The binder, a nanobody, covers a mostly helical surface of the enhancer of rudimentary homolog from Plasmodiidae. The patch mixes charged and hydrophobic side chains, and takes in a neighbouring loop and the C-terminal tail.

Target sequence: MNAGYSDVVLLVQFSRKIESRTFVEYNSLKLALNGICQLYEQAIKENDPSVQRITYNMNDLFLYIDNIQKMTIMLFHQPTWTYKPHDKKWIKQKLVEHIKDQIGQ

Starting nanobody: QVQLVESGGALVQPGGSLRLSCAASGFTVSKSPIRWYRQAPGKEREWVAGIARYYSATSYEDSVKGRFTISRDDARNTVYLQMNSLKPEDTAVYYCAKPSDDDDDNGPAYWGQGTQVTVSS

Modelled complex:
């Protein structure tokens, strides 16, 4: 059975309360970064359910991330068979690279 | 199935304007980045402009900044390239493209057939 681990785990604690902790598994960093964008997009829809068109810039996304209590991306490192943690600063840098790659630079 | 169809290419005088369209089917344009490329006679295909998913973020190759504008119309599922102050060196076949949704590779995976733009005095 090949379904036993994921290459990437996103750990999020939305507020100071421990029960606001959750995790989401992804098969790649690209998918995890898209998932972070989707978390923000869902928050926009929840705040204003009448929104027909979602648009935001990188600064808006970074402010959303800053308001989250904790956010960590865990990358699977096969040589050590462990997950390596990466914080919000690293995540923001990867989001910039991700958007640049998406638009073709 | 993903399909991209370019249109709007024409013969135009230097200083003129054109608007190119990239009509998409098989996916929602707001959920994918879209890019424009061009290929002049005897040259390699080169990136011109891109627009991010959901973002208003855009980027342009240096020689077209201030002259070209990429935009998206979600109601028509179409991306546009507005080209102003056209120069003879803008003569090329223009293509729109998108990356794969499933791969870590953000390189172009789907292409249109292209539309010819000719700028001639």
């Amino acid at each position: 059975m090949n379904a036993g681990y994921s290459d990437v785990v996103l750990l999020v604690q939305f507020s100071r309360k421990i029960e606001s902790r959750t995790f989401v598994e992804y098969n790649s960093l690209k998918l995890a970064l898209n998932g972070i964008c989707q978390l923000y997009e869902q928050a926009i829809k929840e705040n204003d359910p009448s929104v027909q068109r979602i648009t935001y810039n990188m600064n808006d996304l970074f402010l959303y991330i800053d308001n989250i209590q904790k956010m960590t991306i865990m990358l699977f490192h096969q040589p050590t068979w462990t997950y390596k943690p990466h914080d919000k600063k690293w995540i923001k840098q990867k989001l910039v690279e991700h958007i640049k790659d998406q638009i073709g630079q | 199935q993903v399909q991209l169809v370019e249109s709007g290419g024409a013969l135009v005088q230097p200083g003129g304007s054109l608007r190119l369209s990239c009509a998409a089917s098989g996916f929602t344009v707001s959920k994918s980045p879209i890019r424009w490329y061009r290929q002049a006679p005897g040259k390699e295909r080169e990136w011109v402009a891109g627009i991010a998913r959901y973002y208003s973020a855009t980027s342009y190759e240096d020689s077209v900044k201030g002259r070209f504008t990429i935009s998206r119309d979600d109601a028509r599922n179409t991306v546009y390239l507005q080209m102003n102050s056209l120069k003879p060196e803008d003569t090329a076949v223009y293509y729109c493209a998108k990356p794969s949704d499933d791969d870590d590779d953000n390189g172009p995976a789907y292409w249109g057939q292209g539309t010819q733009v000719t700028v001639s005095s």

The structures and binding outcomes here are all predictions, with no measured affinities behind them. Numbering runs sequentially along each chain, not by an antibody scheme, and residues belong to the binder unless marked as the target's. Each mutant is made from and compared with the best design so far, called the reference.

## P33A and D105L

The mutant carrying P33A and D105L is predicted to underperform the starting design. P33 in CDR1 rests against target Q102, while D105 in CDR3 only grazes target K30. The mutant has no reliable pose, so its contacts cannot tell us which mutation hurts.

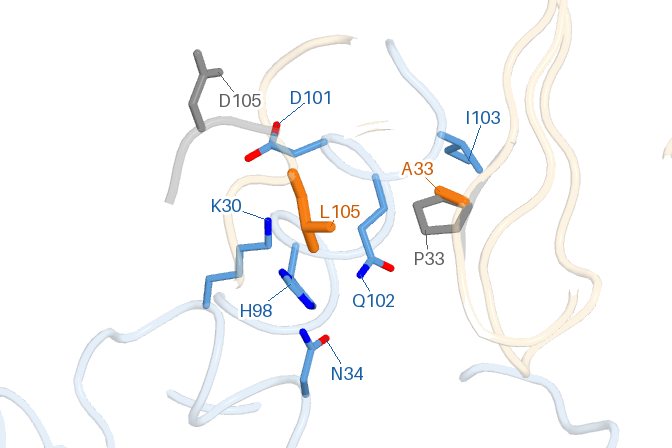
P33A and D105L overlaid on the reference pose near target K30 and Q102, with old side chains gray, new ones orange and target residues blue. In every panel, a dashed line is a polar contact in that particular model; the description keeps to bonds found in a majority of the models.

## Y54D and N106K

With Y54D and N106K, the modelled binder engages the target less strongly than the reference. Y54 in CDR2 lies against target E41, I54 and Y56, and N106 in CDR3 hydrogen-bonds to target K30. The new pose is uncertain, but either mutation could cause repulsion: aspartate beside target E41, or lysine beside target K30.

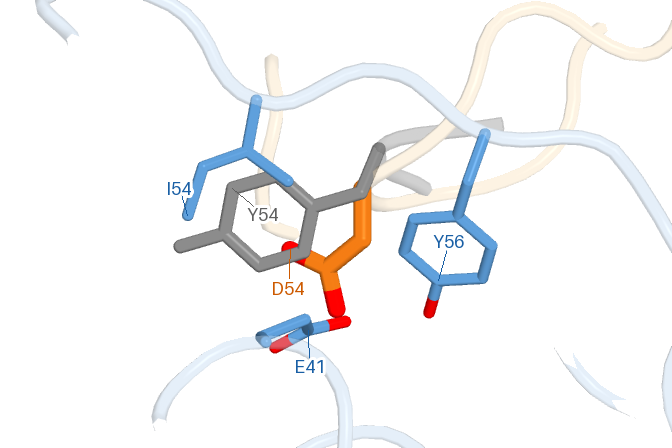
Y54D overlaid on the reference pose, with target E41, I54 and Y56.

## P33L and Y55N

Predicted binding after P33L and Y55N is worse than that of the reference. Leucine changes the shape presented to target Q102, and asparagine removes a CDR2 ring that touches target Y56 and I99. Either could cost packing, but the mutant cannot be placed with confidence.

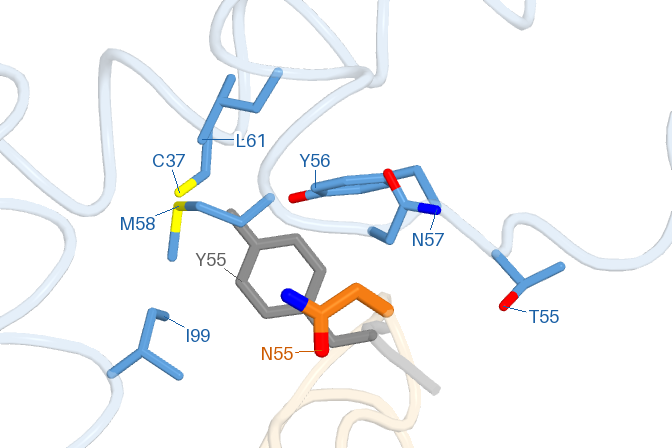
Y55N overlaid on the reference pose, near target Y56, M58 and I99.

## Y55W and D103G

For Y55W with D103G, computed binding is essentially unchanged, and the reference stays. Tryptophan keeps the tyrosine's partners, adds target C37, M58 and L61, and hydrogen-bonds to target Y56. In CDR3, G103 retains the backbone hydrogen bond to target K30, which needs no side chain, and elsewhere R53 picks up target Q102. The contacts do not explain why these additions bring no gain.

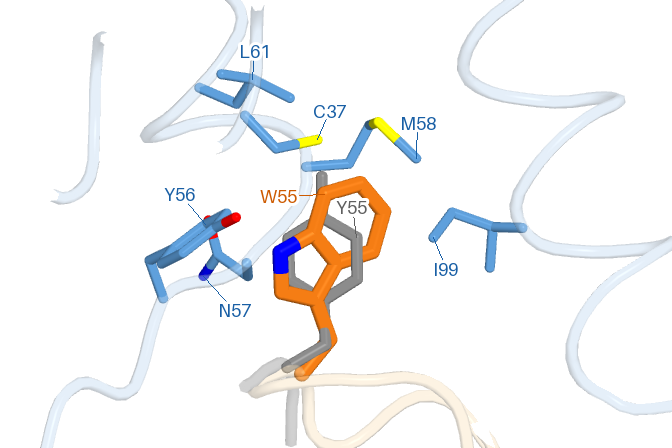
Y55W among target C37, Y56, M58, L61 and I99.

## Y54F and N106D

The pair Y54F and N106D is predicted to match the reference and is not kept. Phenylalanine holds on to target E41 and Y56 but loses target I54, and R35 slips off target I103. D106 turns a hydrogen bond with target K30 into a salt bridge, yet sits close to target D101, so attraction and repulsion may cancel.

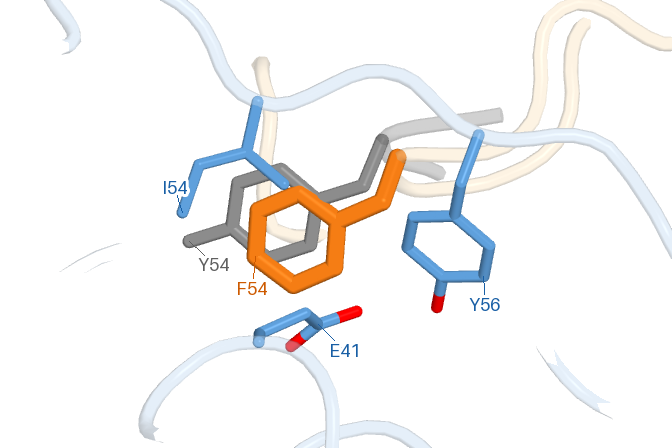
Y54F beside target E41, I54 and Y56.

## A57Y and S59K

The A57Y, S59K mutant is expected to engage the target more strongly, and it becomes the reference. Both positions are in CDR2. Alanine scarcely reaches target I103, whereas tyrosine lies across target I99, K100 and I103. Residue 59 trades target I103 for target Q105. Covering the two isoleucines with a ring is a plausible source of the gain, though this mutant does not separate the mutations.

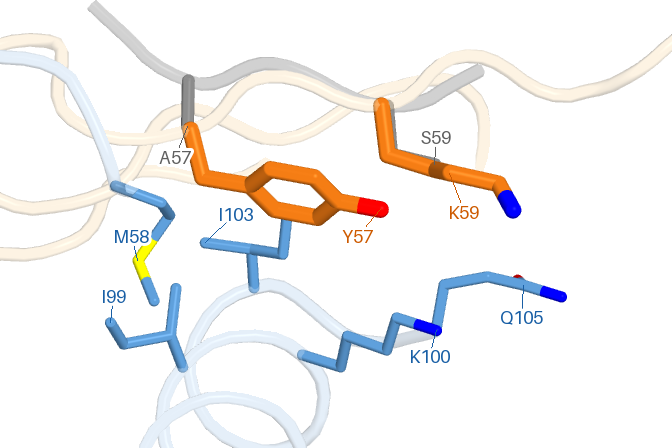
A57Y and S59K with target I99, K100, I103 and Q105.

## I51F and D104E

After I51F and D104E, predicted binding is far worse than the reference's. I51 in CDR2 only brushes target I103, and D104 in CDR3 hydrogen-bonds to target S28. Phenylalanine might crowd the base of CDR2, or the longer acid might misplace that bond, but there is no dependable pose to check.

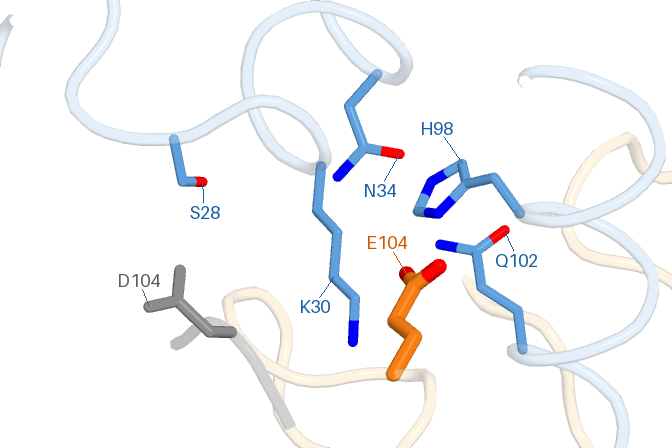
D104E overlaid on the reference pose, near target S28 and K30.

## I34M and P99K

I34M with P99K brings an increase in computed binding, and both are carried forward. Residue 34 in CDR1 makes no lasting target contact before or after. In CDR3, K99 packs against target Q102, which proline hardly reached, and D103 gains contact with target L31. Removing the proline may let the loop settle differently, although methionine could also help indirectly.

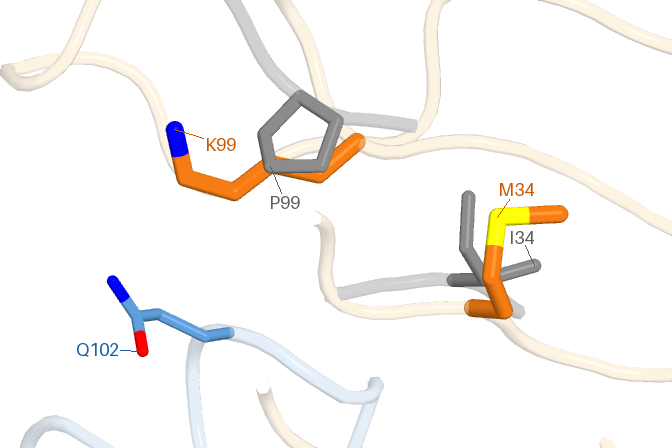
P99K and I34M, with target Q102.

## R53Y and Y55A

Together, R53Y and Y55A are predicted to underperform the reference by a wide margin. R53 in CDR2 forms a salt bridge with target E41; tyrosine instead meets target N34 and makes a backbone hydrogen bond to target Q102. Y55 by now only skims the surface, while A55 touches target Y56 and bonds through its backbone to target E41. The whole pose shifts, pulling Y54 and S56 off target Y56, and new contacts elsewhere apparently fail to compensate.

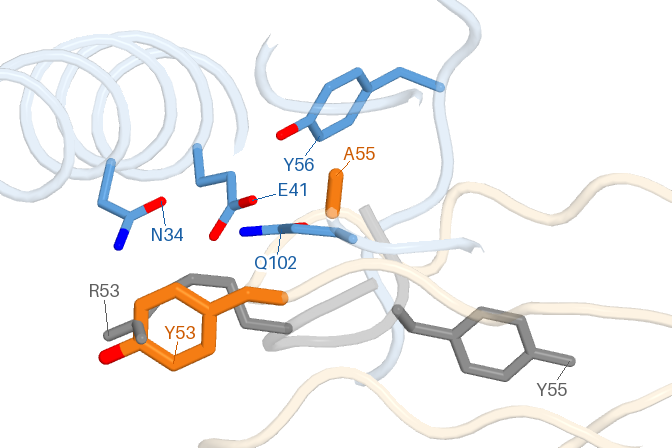
R53Y and Y55A near target N34, E41, Y56 and Q102, with the reference overlaid on the mutant's pose.

## S32N and Y55A

With S32N and Y55A, the modelled binder engages the target more strongly, giving a new reference. The contacts do not explain this: residue 32 in CDR1 has no steady partner, and alanine skims target T55 and Y56 just as tyrosine did. Since Y55A is acceptable here, R53Y looks the likelier cause of the previous loss.

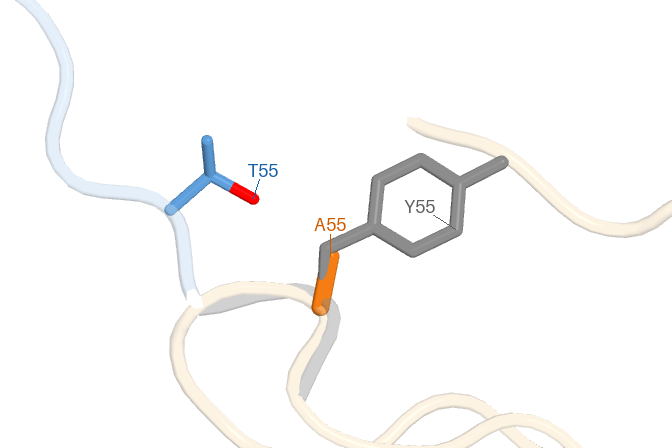
Y55A beside target T55.

## R53Q and D103E

Expected binding after R53Q and D103E is far worse than that of the reference. Neutral glutamine cannot keep the salt bridge to target E41, and glutamate lengthens a side chain that rests on target L31. No trustworthy pose emerges. Suspicion again falls on losing R53, though D103E may contribute.

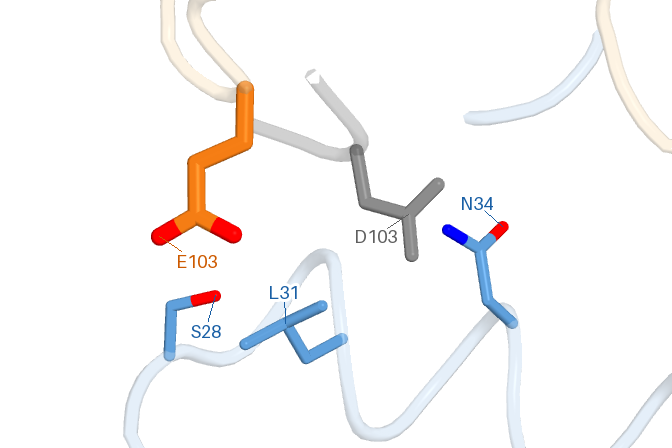
D103E with target S28, L31 and N34.

## R53Y and K59S

For R53Y with K59S, computed binding drops sharply. K59 now only grazes target I103, so it has little to lose, whereas tyrosine removes the charge facing target E41. The new contacts are uncertain, but every mutant so far that lacks R53 fares much worse.

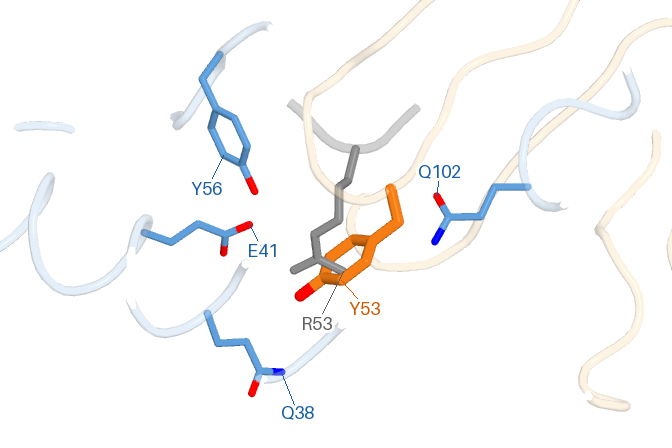
R53Y with target Q38, E41, Y56 and Q102.

## K59S

K59S alone is predicted to outperform the reference and replaces it. The restored serine hydrogen-bonds to target Q105, in place of lysine's marginal contact with target I103. This isolates R53Y as the damaging mutation in the preceding pair. It also suggests that A57Y drove the earlier gain with S59K, although the background has since changed.

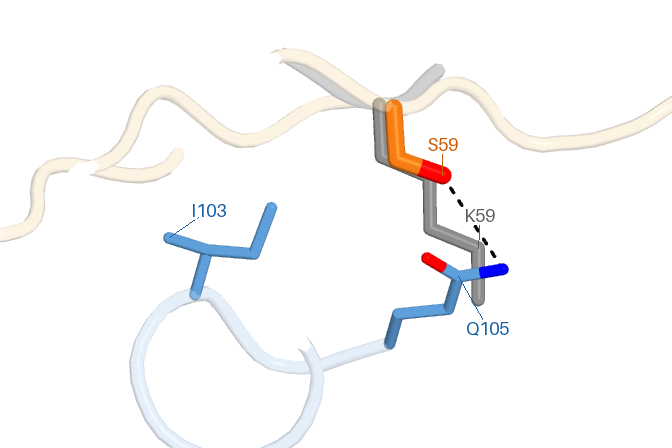
K59S beside target I103 and Q105.

## P33S and Y54I

The P33S, Y54I mutant is expected to engage the target far less strongly than the reference. S33 keeps target Q102 and adds target I103. Y54 packs against target E41, I54 and Y56, with backbone hydrogen bonds to target T55 and Y56, but isoleucine moves over to target C37 and I99. Despite new contacts from A55 and S56, the R53 salt bridge and the S56 backbone bond to target M58 disappear. Phenylalanine was tolerated earlier, so an aromatic ring here may hold CDR2 in register.

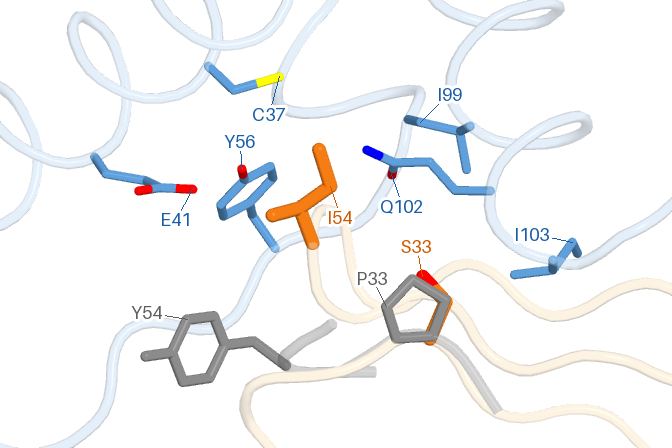
Y54I and P33S near target C37, E41, Y56, I99 and Q102, with the reference overlaid on the mutant's pose.

## S56N and S59V

Predicted binding after S56N and S59V is worse than the reference's. S56 in CDR2 nestles against target Y56 and pairs backbone to backbone with target M58; asparagine keeps only a light touch on that loop, perhaps because it is too large to sit so close. Valine contacts target I103 but lacks the hydroxyl to bond with target Q105.

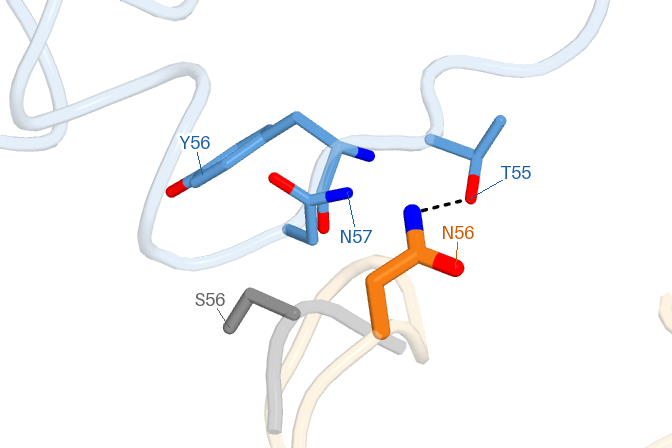
S56N alongside target T55, Y56 and N57.

## Y57S and D103Y

Y57S with D103Y gives a large decrease in computed binding. Y57 spans target M58, I99, K100 and I103 and hydrogen-bonds to target Q105, a reach serine cannot match. D103Y adds bulk beside target L31. Without a reliable pose, the loss cannot be divided between them.

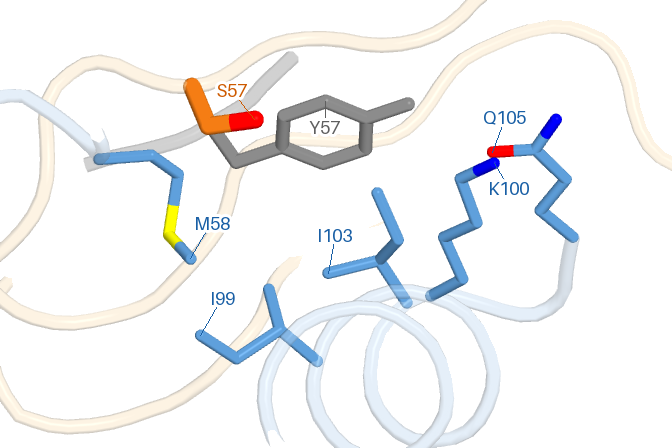
Y57S overlaid on the reference pose, with target M58, I99, K100, I103 and Q105.

## What this target wants

The best design is the K59S mutant, predicted to bind far better than the start, with a confidently modelled interface. It carries S32N, I34M, Y55A, A57Y and P99K, with position 59 back to its original serine.

Final nanobody: QVQLVESGGALVQPGGSLRLSCAASGFTVSKNPMRWYRQAPGKEREWVAGIARYASYTSYEDSVKGRFTISRDDARNTVYLQMNSLKPEDTAVYYCAKKSDDDDDNGPAYWGQGTQVTVSS

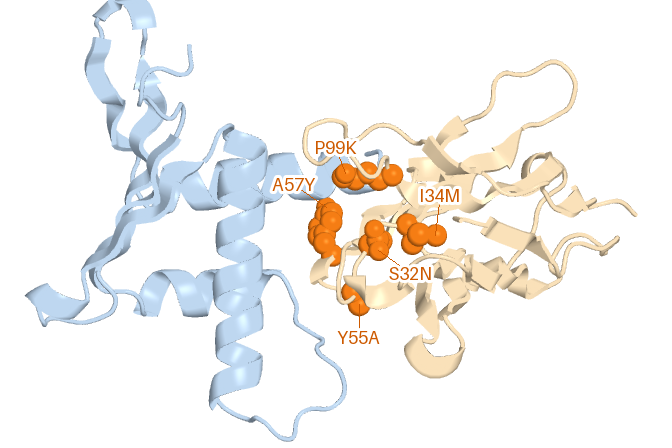
The final complex, with the target pale blue, the binder pale orange and side chains that differ from the start as orange spheres.

The predictions favor a CDR2 with arginine at 53 to pair with target E41, an aromatic ring at 54 against target Y56, and tyrosine at 57 across target M58, I99 and I103. Small residues suit the positions around them: alanine suffices at 55, serine at 56 allows backbone pairing with the target loop, and serine at 59 bonds to target Q105.

Outside CDR2, P33 and K99 pack against target Q102, D103 and D104 meet the target stretch from S28 to L31, and N106 bonds to target D101. R35 and framework W47 hydrogen-bond to the target's C-terminal backbone, though no mutation tests them.

The predictions argue most clearly against replacing R53. On the weaker evidence of paired mutations, they also discourage removing the rings at 54 and 57, replacing P33 or enlarging S56. Extra contact alone, as with tryptophan at 55, does not ensure better predicted binding.